Tuning a nanobody against a DUF3347 protein

The target is a DUF3347 domain-containing protein from Flavobacteriaceae, and the sequence used here may be just one domain of it.

Target sequence: MKYKFFIPVFFVMLAFTACKNDTKNNTPETVEVDSADDITQNATKERSAKKEKVSFNDSKMEMVYRHYINLKDALVSTNTENASVAASELITAFNNAEAADTALKAAQNIVAANDIEEQRAAFVVVTTETENLLKDNVVSGTIYKQYCPMAFNNTGASWLSGSSDIMNPYFGDKMLRCGRIEAKIE

The binder is a 121-residue nanobody with the usual three binding loops, CDR1, CDR2 and CDR3.

Starting sequence: EVQLVESGGGLVQAGGSLRLSCAASGRTSGIVVMGWFRQAPGKERTFVARILLSDGITYYADSVKGRFTISRDNAKNTVYLQMNSLKPEDTAIYYCAARQLVSPSIIKDYWGQGTQVTVSS

The predicted pose of the binder on its target:
């Protein structure tokens, strides 16, 4: 009984050190979570941005996209267990799509991590590899490449979304609205 | 199923060294991480070290950094814990653990039976 609870602890240590060295300073870490003022209210806000259906020229790309979005959403919700499950499903989708070894390793590292911060760190690589797979395969709809400059001690990080609404996977509720649309994949 | 069997524990004087082994057997494909925990008498089990099987990255508890080294023999599904500069505080039962991706939606964790390490002053 106790030892089931320790499993998260087994994998919790230490994405922390790498983030420290990247601190740059023009943006306060607490950008007031101005986002915070919006977080609780925006949690009740229906997705006001339109979410368009995205279609692909290959069903393997559709599966990659679907499981990537599930993973992103789990990280938005700060749900370590759901992120692990979504990453495990994404590994299968990556294999079927013949993704690069780097993509597979990054998704495996999300499964191996029980700390949300380790999962978010590996998600950076998963995002890059997913973008590479999907960018020439969209038939209709829009994938938004979104960016938060404050992630990882103001190093910044991107993610992909089917919605223009900003739902930050690197901070979750701490800074839900931190970010902007940086590019579109069509 | 996966079974984990530890070996290499024993009695050693402070300042000495031991090397623990953990052999994984059974249906071992899909193991993504292996590592070590320890439990001192009357205490809760605590993390010691782990190694990611995808890229070989290692993590250590602060109390063992610089003294313990985790490594893996890829061909044998075996991980090792080299324990140097041992202290009486390192006295514990050492458990091997592994996490396996069994199928797209199923993740399982496994524990060995443990091996006793006793460091005398």
């Amino acid at each position: 009984m106790k030892y089931k609870f320790f499993i998260p602890v087994f994998f919790v240590m230490l994405a922390f050190t790498a983030c420290k060295n990247d601190t740059k300073n023009n943006t306060p870490e607490t950008v007031e979570v101005d986002s915070a003022d919006d977080i609780t209210q925006n949690a009740t806000k229906e997705r006001s941005a339109k979410k368009e259906k995205v279609s692909f020229n290959d069903s393997k790309m559709e599966m990659v996209y679907r499981h990537y979005i599930n993973l992103k959403d789990a990280l938005v919700s700060t749900n370590t267990e759901n992120a692990s499950v979504a990453a495990s499903e994404l590994i299968t989708a990556f294999n079927n799509a013949e993704a690069a070894d780097t993509a597979l390793k990054a998704a495996q590292n999300i499964v191996a991590a029980n700390d949300i911060e380790e999962q978010r760190a590996a998600f950076v690589v998963v995002t890059t590899e997913t973008e590479n797979l999907l960018k020439d395969n969209v038939v209709s709809g829009t994938i938004y490449k979104q960016y938060c400059p404050m992630a990882f001690n103001n190093t910044g990080a991107s993610w992909l979304s089917g919605s223009s609404d900003i739902m930050n996977p690197y901070f979750g509720d701490k800074m839900l609205r931190c970010g902007r649309i940086e590019a579109k994949i069509e | 199923e996966v079974q984990l069997v530890e070996s290499g524990g024993g009695l050693v004087q402070a300042g000495g060294s031991l090397r623990l082994s953990c052999a994984a057997s059974g249906r071992t494909s899909g193991i993504v991480v292996m590592g070590w925990f320890r439990q001192a008498p009357g205490k809760e089990r605590t993390f010691v070290a782990r190694i990611l099987l995808s890229d070989g990255i290692t993590y250590y508890a602060d109390s063992v950094k610089g003294r313990f080294t985790i490594s893996r023999d890829n061909a044998k599904n075996t991980v090792y814990l080299q324990m140097n500069s041992l202290k009486p505080e390192d006295t514990a039962i050492y458990y091997c653990a592994a996490r396996q991706l069994v199928s797209p939606s199923i993740i399982k964790d496994y524990w060995g039976q443990g091996t006793q390490v006793t460091v005398s002053s």

The site is mostly helical, running over target residues S84 to T92 and K105 to E118, with a short loop at A113 and N114 and the N-terminal Y3 and F5. Numbering is sequential along each chain, with no antibody scheme. All structures and outcomes here come from computation, not experiment. Each trial makes one mutation in the parent, the best design so far. The starting design has no reliable pose on the target.

Does S105Y compromise recognition of the target? Binder S105, in CDR3, has no contacts we can trust. Prediction: no, recognition is about the same. The tyrosine variant also fails to settle, so we learn little about this position and keep the parent.

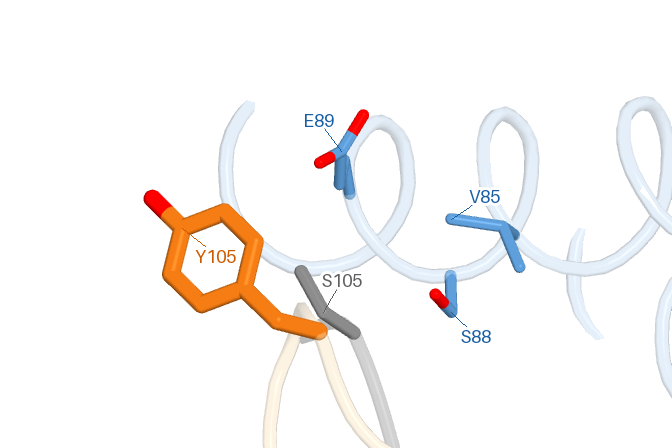
S105Y with target V85, S88 and E89, showing the old side chain in gray, the new one in orange and target residues in blue. In every panel, a dashed line is a polar contact in that particular model; the text counts only contacts that most of the models share.

Does L101F weaken or strengthen the binder's grip? L101 is also in CDR3, with no known partners. Prediction: it weakens it. The pose stays uncertain, so no contact explains the drop, and the mutation is discarded.

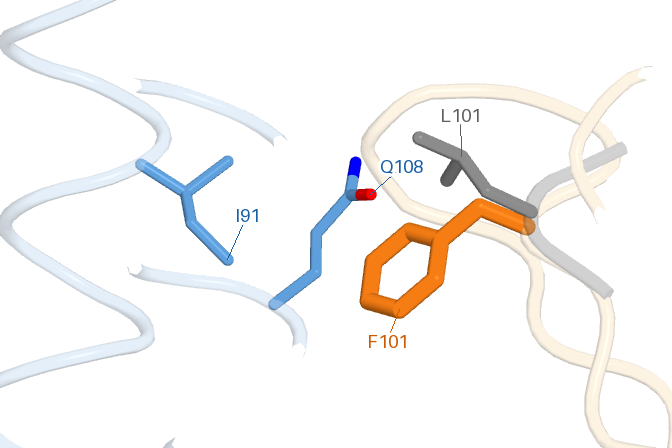
L101F with target I91 and Q108, the old binder overlaid on the new pose.

Is L101I positive, negative or null for affinity? It replaces the same unplaced leucine. Prediction: strongly positive, most likely. A credible pose appears, with I101 against target S88 and V111. Leucine, phenylalanine and isoleucine are all hydrophobic, so shape probably matters: isoleucine branches close to the backbone and may fit this helical surface more snugly. This variant becomes the parent.

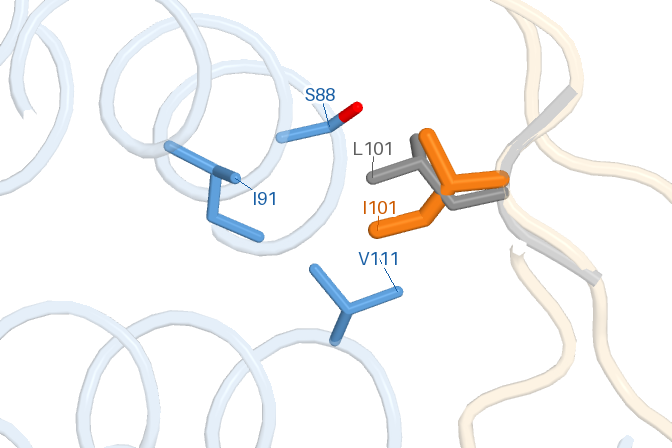
L101I with target S88, I91 and V111.

Does A97Y sacrifice binding strength? A97, at the base of CDR3, touches target F5. Prediction: no, strength is roughly preserved. The pose moves, the tyrosine finds no lasting partner, and binder F37 also leaves F5. That suggests the F5 contacts are dispensable. The parent stays.

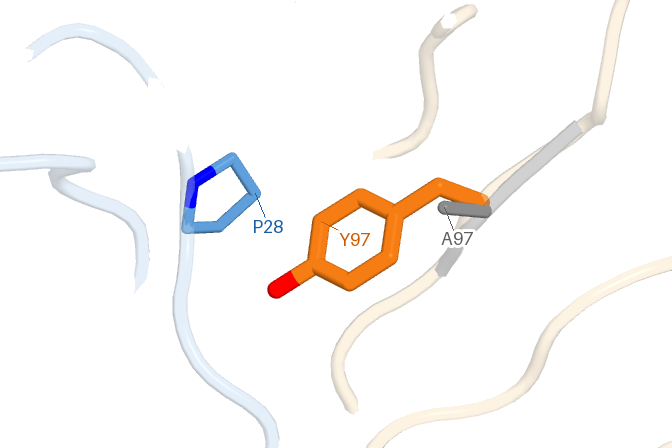
A97Y with target P28, the old binder overlaid on the new pose.

Does V32T compromise recognition? V32, in CDR1, rests on target Q108, V111 and A112. Prediction: yes, severely. The binder no longer has a dependable pose. Threonine is nearly valine's shape but trades a methyl for a hydroxyl, which is probably costly to bury against this largely nonpolar patch. We keep valine.

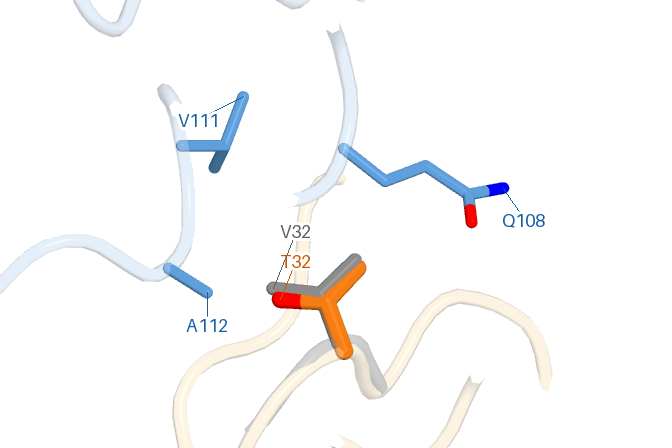
V32T with target Q108, V111 and A112, the variant overlaid on the earlier pose.

Does V32L loosen or tighten the grip? Again we replace the valine that meets target Q108, V111 and A112. Prediction: it tightens it. Leucine keeps those partners while the pose adjusts. Binder R50 goes from packing against target N114 to hydrogen bonding with it, F47 reaches N114 too, and S54 hydrogen bonds to target Q108. Binder L52 and S54 give up target N109 and K105, respectively. The longer side chain plausibly seats the binder better for CDR2's polar contacts. V32L joins the parent.

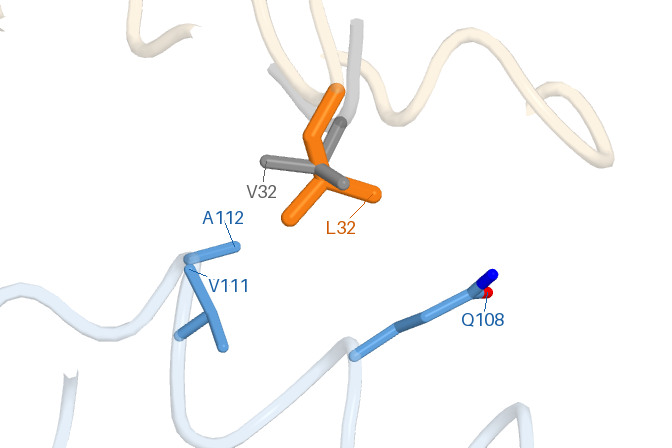
V32L with target Q108, V111 and A112.

How does R50I rate for affinity: positive, negative or null? R50, in CDR2, hydrogen bonds to target N114 and forms a salt bridge with E118. Prediction: strongly negative, most likely. Isoleucine can do neither job and ends up against target Y3 in a shifted pose. CDR3 gains packing on target S88 and V111, but binder L32, F47 and S54 lose their links to A112, N114 and Q108. Arginine's polar bonds seem to hold the binder in register, and it stays.

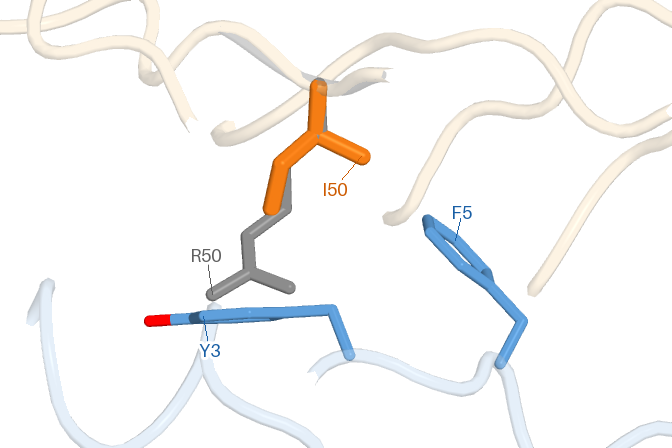
R50I with target Y3 and F5, the old binder overlaid on the new pose.

Does R50Y cost binding strength? The same arginine bonds to target N114 and E118 are at stake. Prediction: yes, a great deal. The pose shifts, putting binder Y50 and F37 on target F6 and letting S54 and D55 hydrogen bond to target N109. The L32, F47 and S54 contacts lost with isoleucine go again. Tyrosine can donate a hydrogen bond but has no charge, so both results point to a need for a long, positive side chain. The parent is unchanged.

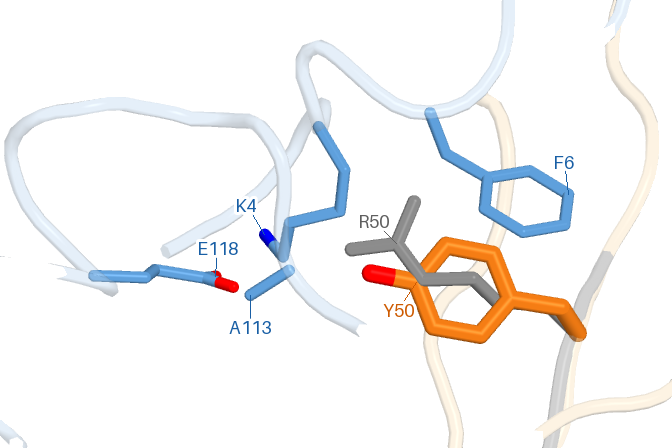
R50Y with target K4, F6, A113 and E118, the old binder overlaid on the new pose.

Does S105K impair recognition? In the current parent, binder S105 lies against target E89. Prediction: no, recognition is essentially unaffected. Lysine touches E89 but forms no salt bridge, a reminder that neighboring opposite charges need not pair. Binder D55 gains contact with the target's own K105, while P104 loses its backbone bond to target E89 and framework W111 leaves target K4. These changes may offset one another. Serine stays.

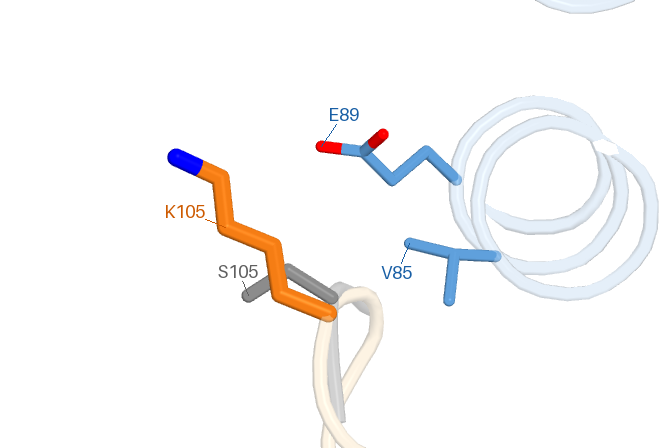
S105K with target V85 and E89.

Does L32I weaken or strengthen the hold on the target? Binder L32 spans target Q108, V111 and A112. Prediction: it weakens it sharply. Isoleucine retains only V111. Although binder D55 picks up target K105, R50 loses its hydrogen bond to N114, S105 leaves E89 and W111 leaves K4. Valine managed to cover this patch, so isoleucine's early branch combined with its extra carbon may be the awkward feature. We keep leucine.

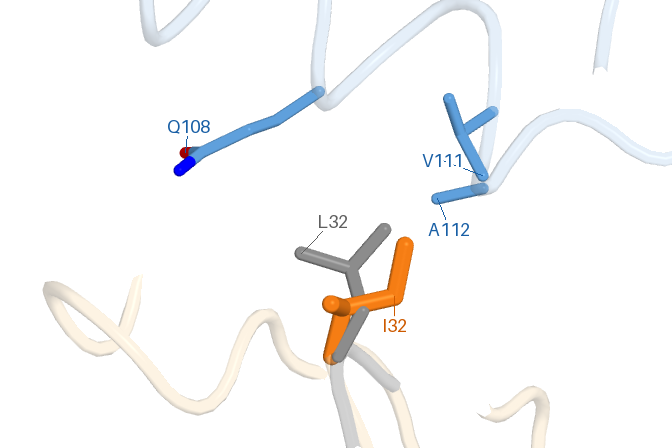
L32I with target Q108, V111 and A112.

Is R99K a gain, a loss or neutral for affinity? R99, in CDR3, lies on target V111 and hydrogen bonds to its backbone. Prediction: neutral, most likely. Lysine touches target A112 instead, while binder L32 loses A112 and W111 loses K4. The backbone hydrogen bond appears expendable when another long, positive side chain fills the space. The parent stays.

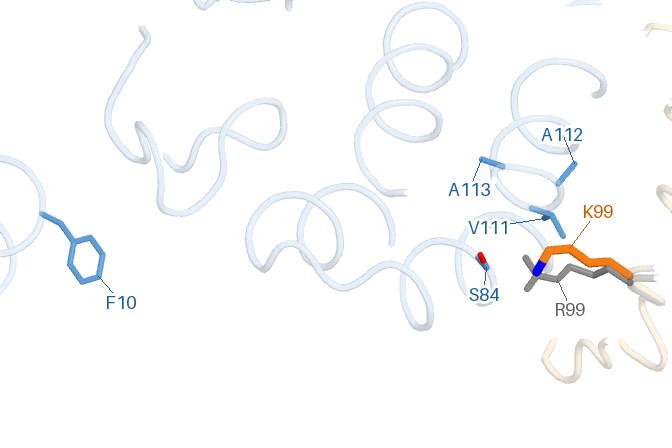
R99K with target S84, V111, A112 and A113.

Does P104Y sacrifice binding strength? P104, in CDR3, nestles against target E89 and T92, and its backbone hydrogen bonds to S88 and to the backbone of E89. Prediction: yes, heavily. Tyrosine keeps the packing and the S88 bond, and adds packing and a hydrogen bond with target H67. The E89 backbone bond and binder W111's contact with K4 disappear, but S105K lost both without penalty, so contacts alone do not explain this. Proline's rigid ring may help hold the loop in shape, and we retain it.

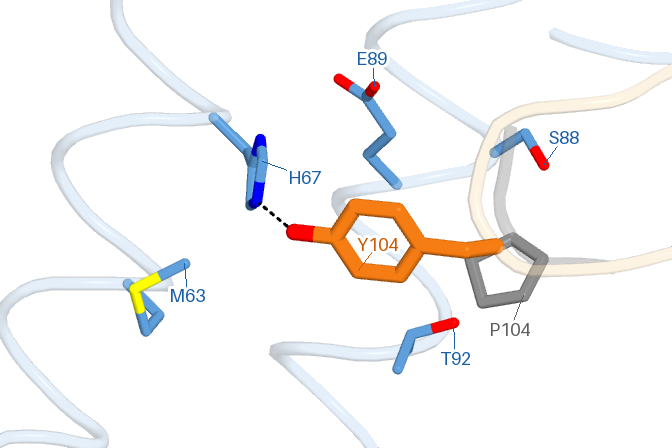
P104Y with target H67, S88, E89 and T92.

Does I57D compromise recognition? I57, in CDR2, has no consistent contact with the target. Prediction: no, recognition improves. Aspartate packs against target K105 and forms a salt bridge with it, and binder L52 now touches that lysine too. Binder L32 loses A112 and W111 loses K4, but turning an idle hydrophobic residue into a charge partner apparently outweighs this. I57D is carried forward.

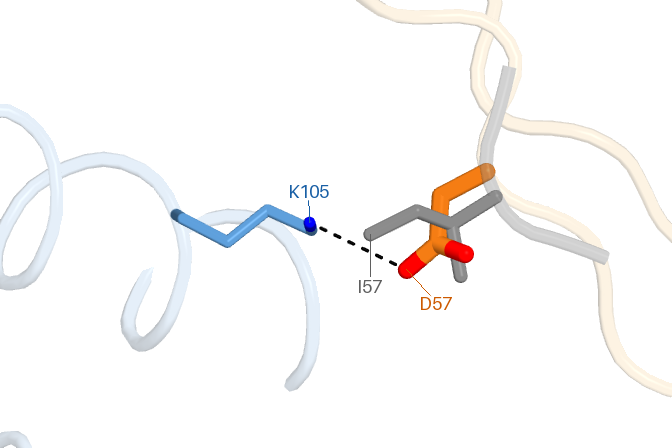
I57D with target K105.

Does R99H weaken or strengthen the grip? Binder R99 still packs against target V111 and bonds to its backbone. Prediction: it weakens it greatly. No trustworthy pose remains. Since lysine was tolerated in the previous parent, the likely trouble is that histidine is shorter, stiffer and mostly uncharged. Arginine stays.

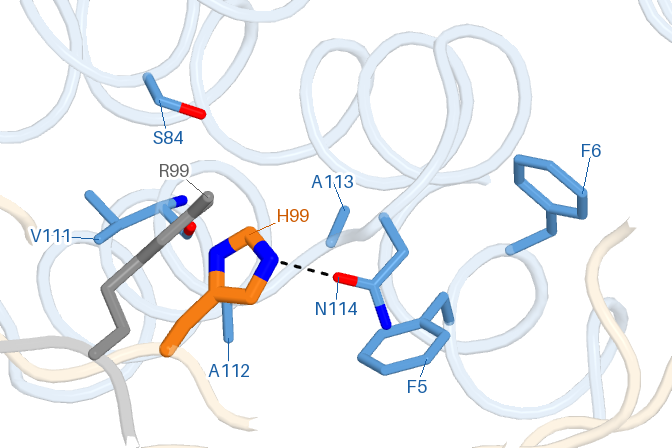
R99H with target V111, A112, A113 and N114.

Is S54A positive, negative or null for affinity? S54, in CDR2, hydrogen bonds to target Q108. Prediction: null, most likely. Alanine makes no lasting contact, yet little changes. Perhaps water serves Q108 about as well as the serine does. The parent is kept.

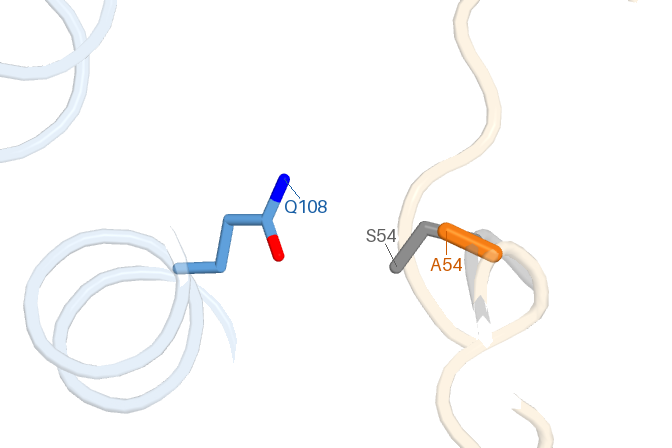
S54A with target Q108.

The best design overall carries L101I, V32L and I57D. It has a confidently modelled interface and is predicted to bind far better than the start.

Final sequence: EVQLVESGGGLVQAGGSLRLSCAASGRTSGILVMGWFRQAPGKERTFVARILLSDGDTYYADSVKGRFTISRDNAKNTVYLQMNSLKPEDTAIYYCAARQIVSPSIIKDYWGQGTQVTVSS

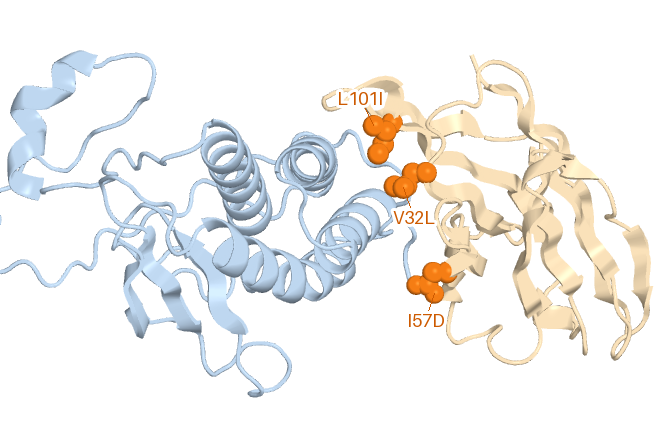
The final complex, with the target in pale blue, the binder in pale orange and side chains that differ from the start as orange spheres.

So what does this target want? The predictions favor carefully shaped aliphatic side chains around target V111: leucine at binder position 32 and isoleucine at 101. These isomers are not interchangeable at either position. They also favor matched charges from CDR2, with R50 bonding to target N114 and E118, and D57 joining D55 in pairing with target K105. In CDR3, they favor proline at 104 against target E89 and T92, and a long, positive side chain at 99, whether arginine or lysine.

Binder positions 54, 97 and 105 look forgiving for the substitutions tried. The changes to avoid, on these predictions, are threonine or isoleucine at 32, an uncharged replacement at 50, histidine at 99, and a bulky aromatic ring at 101 or 104.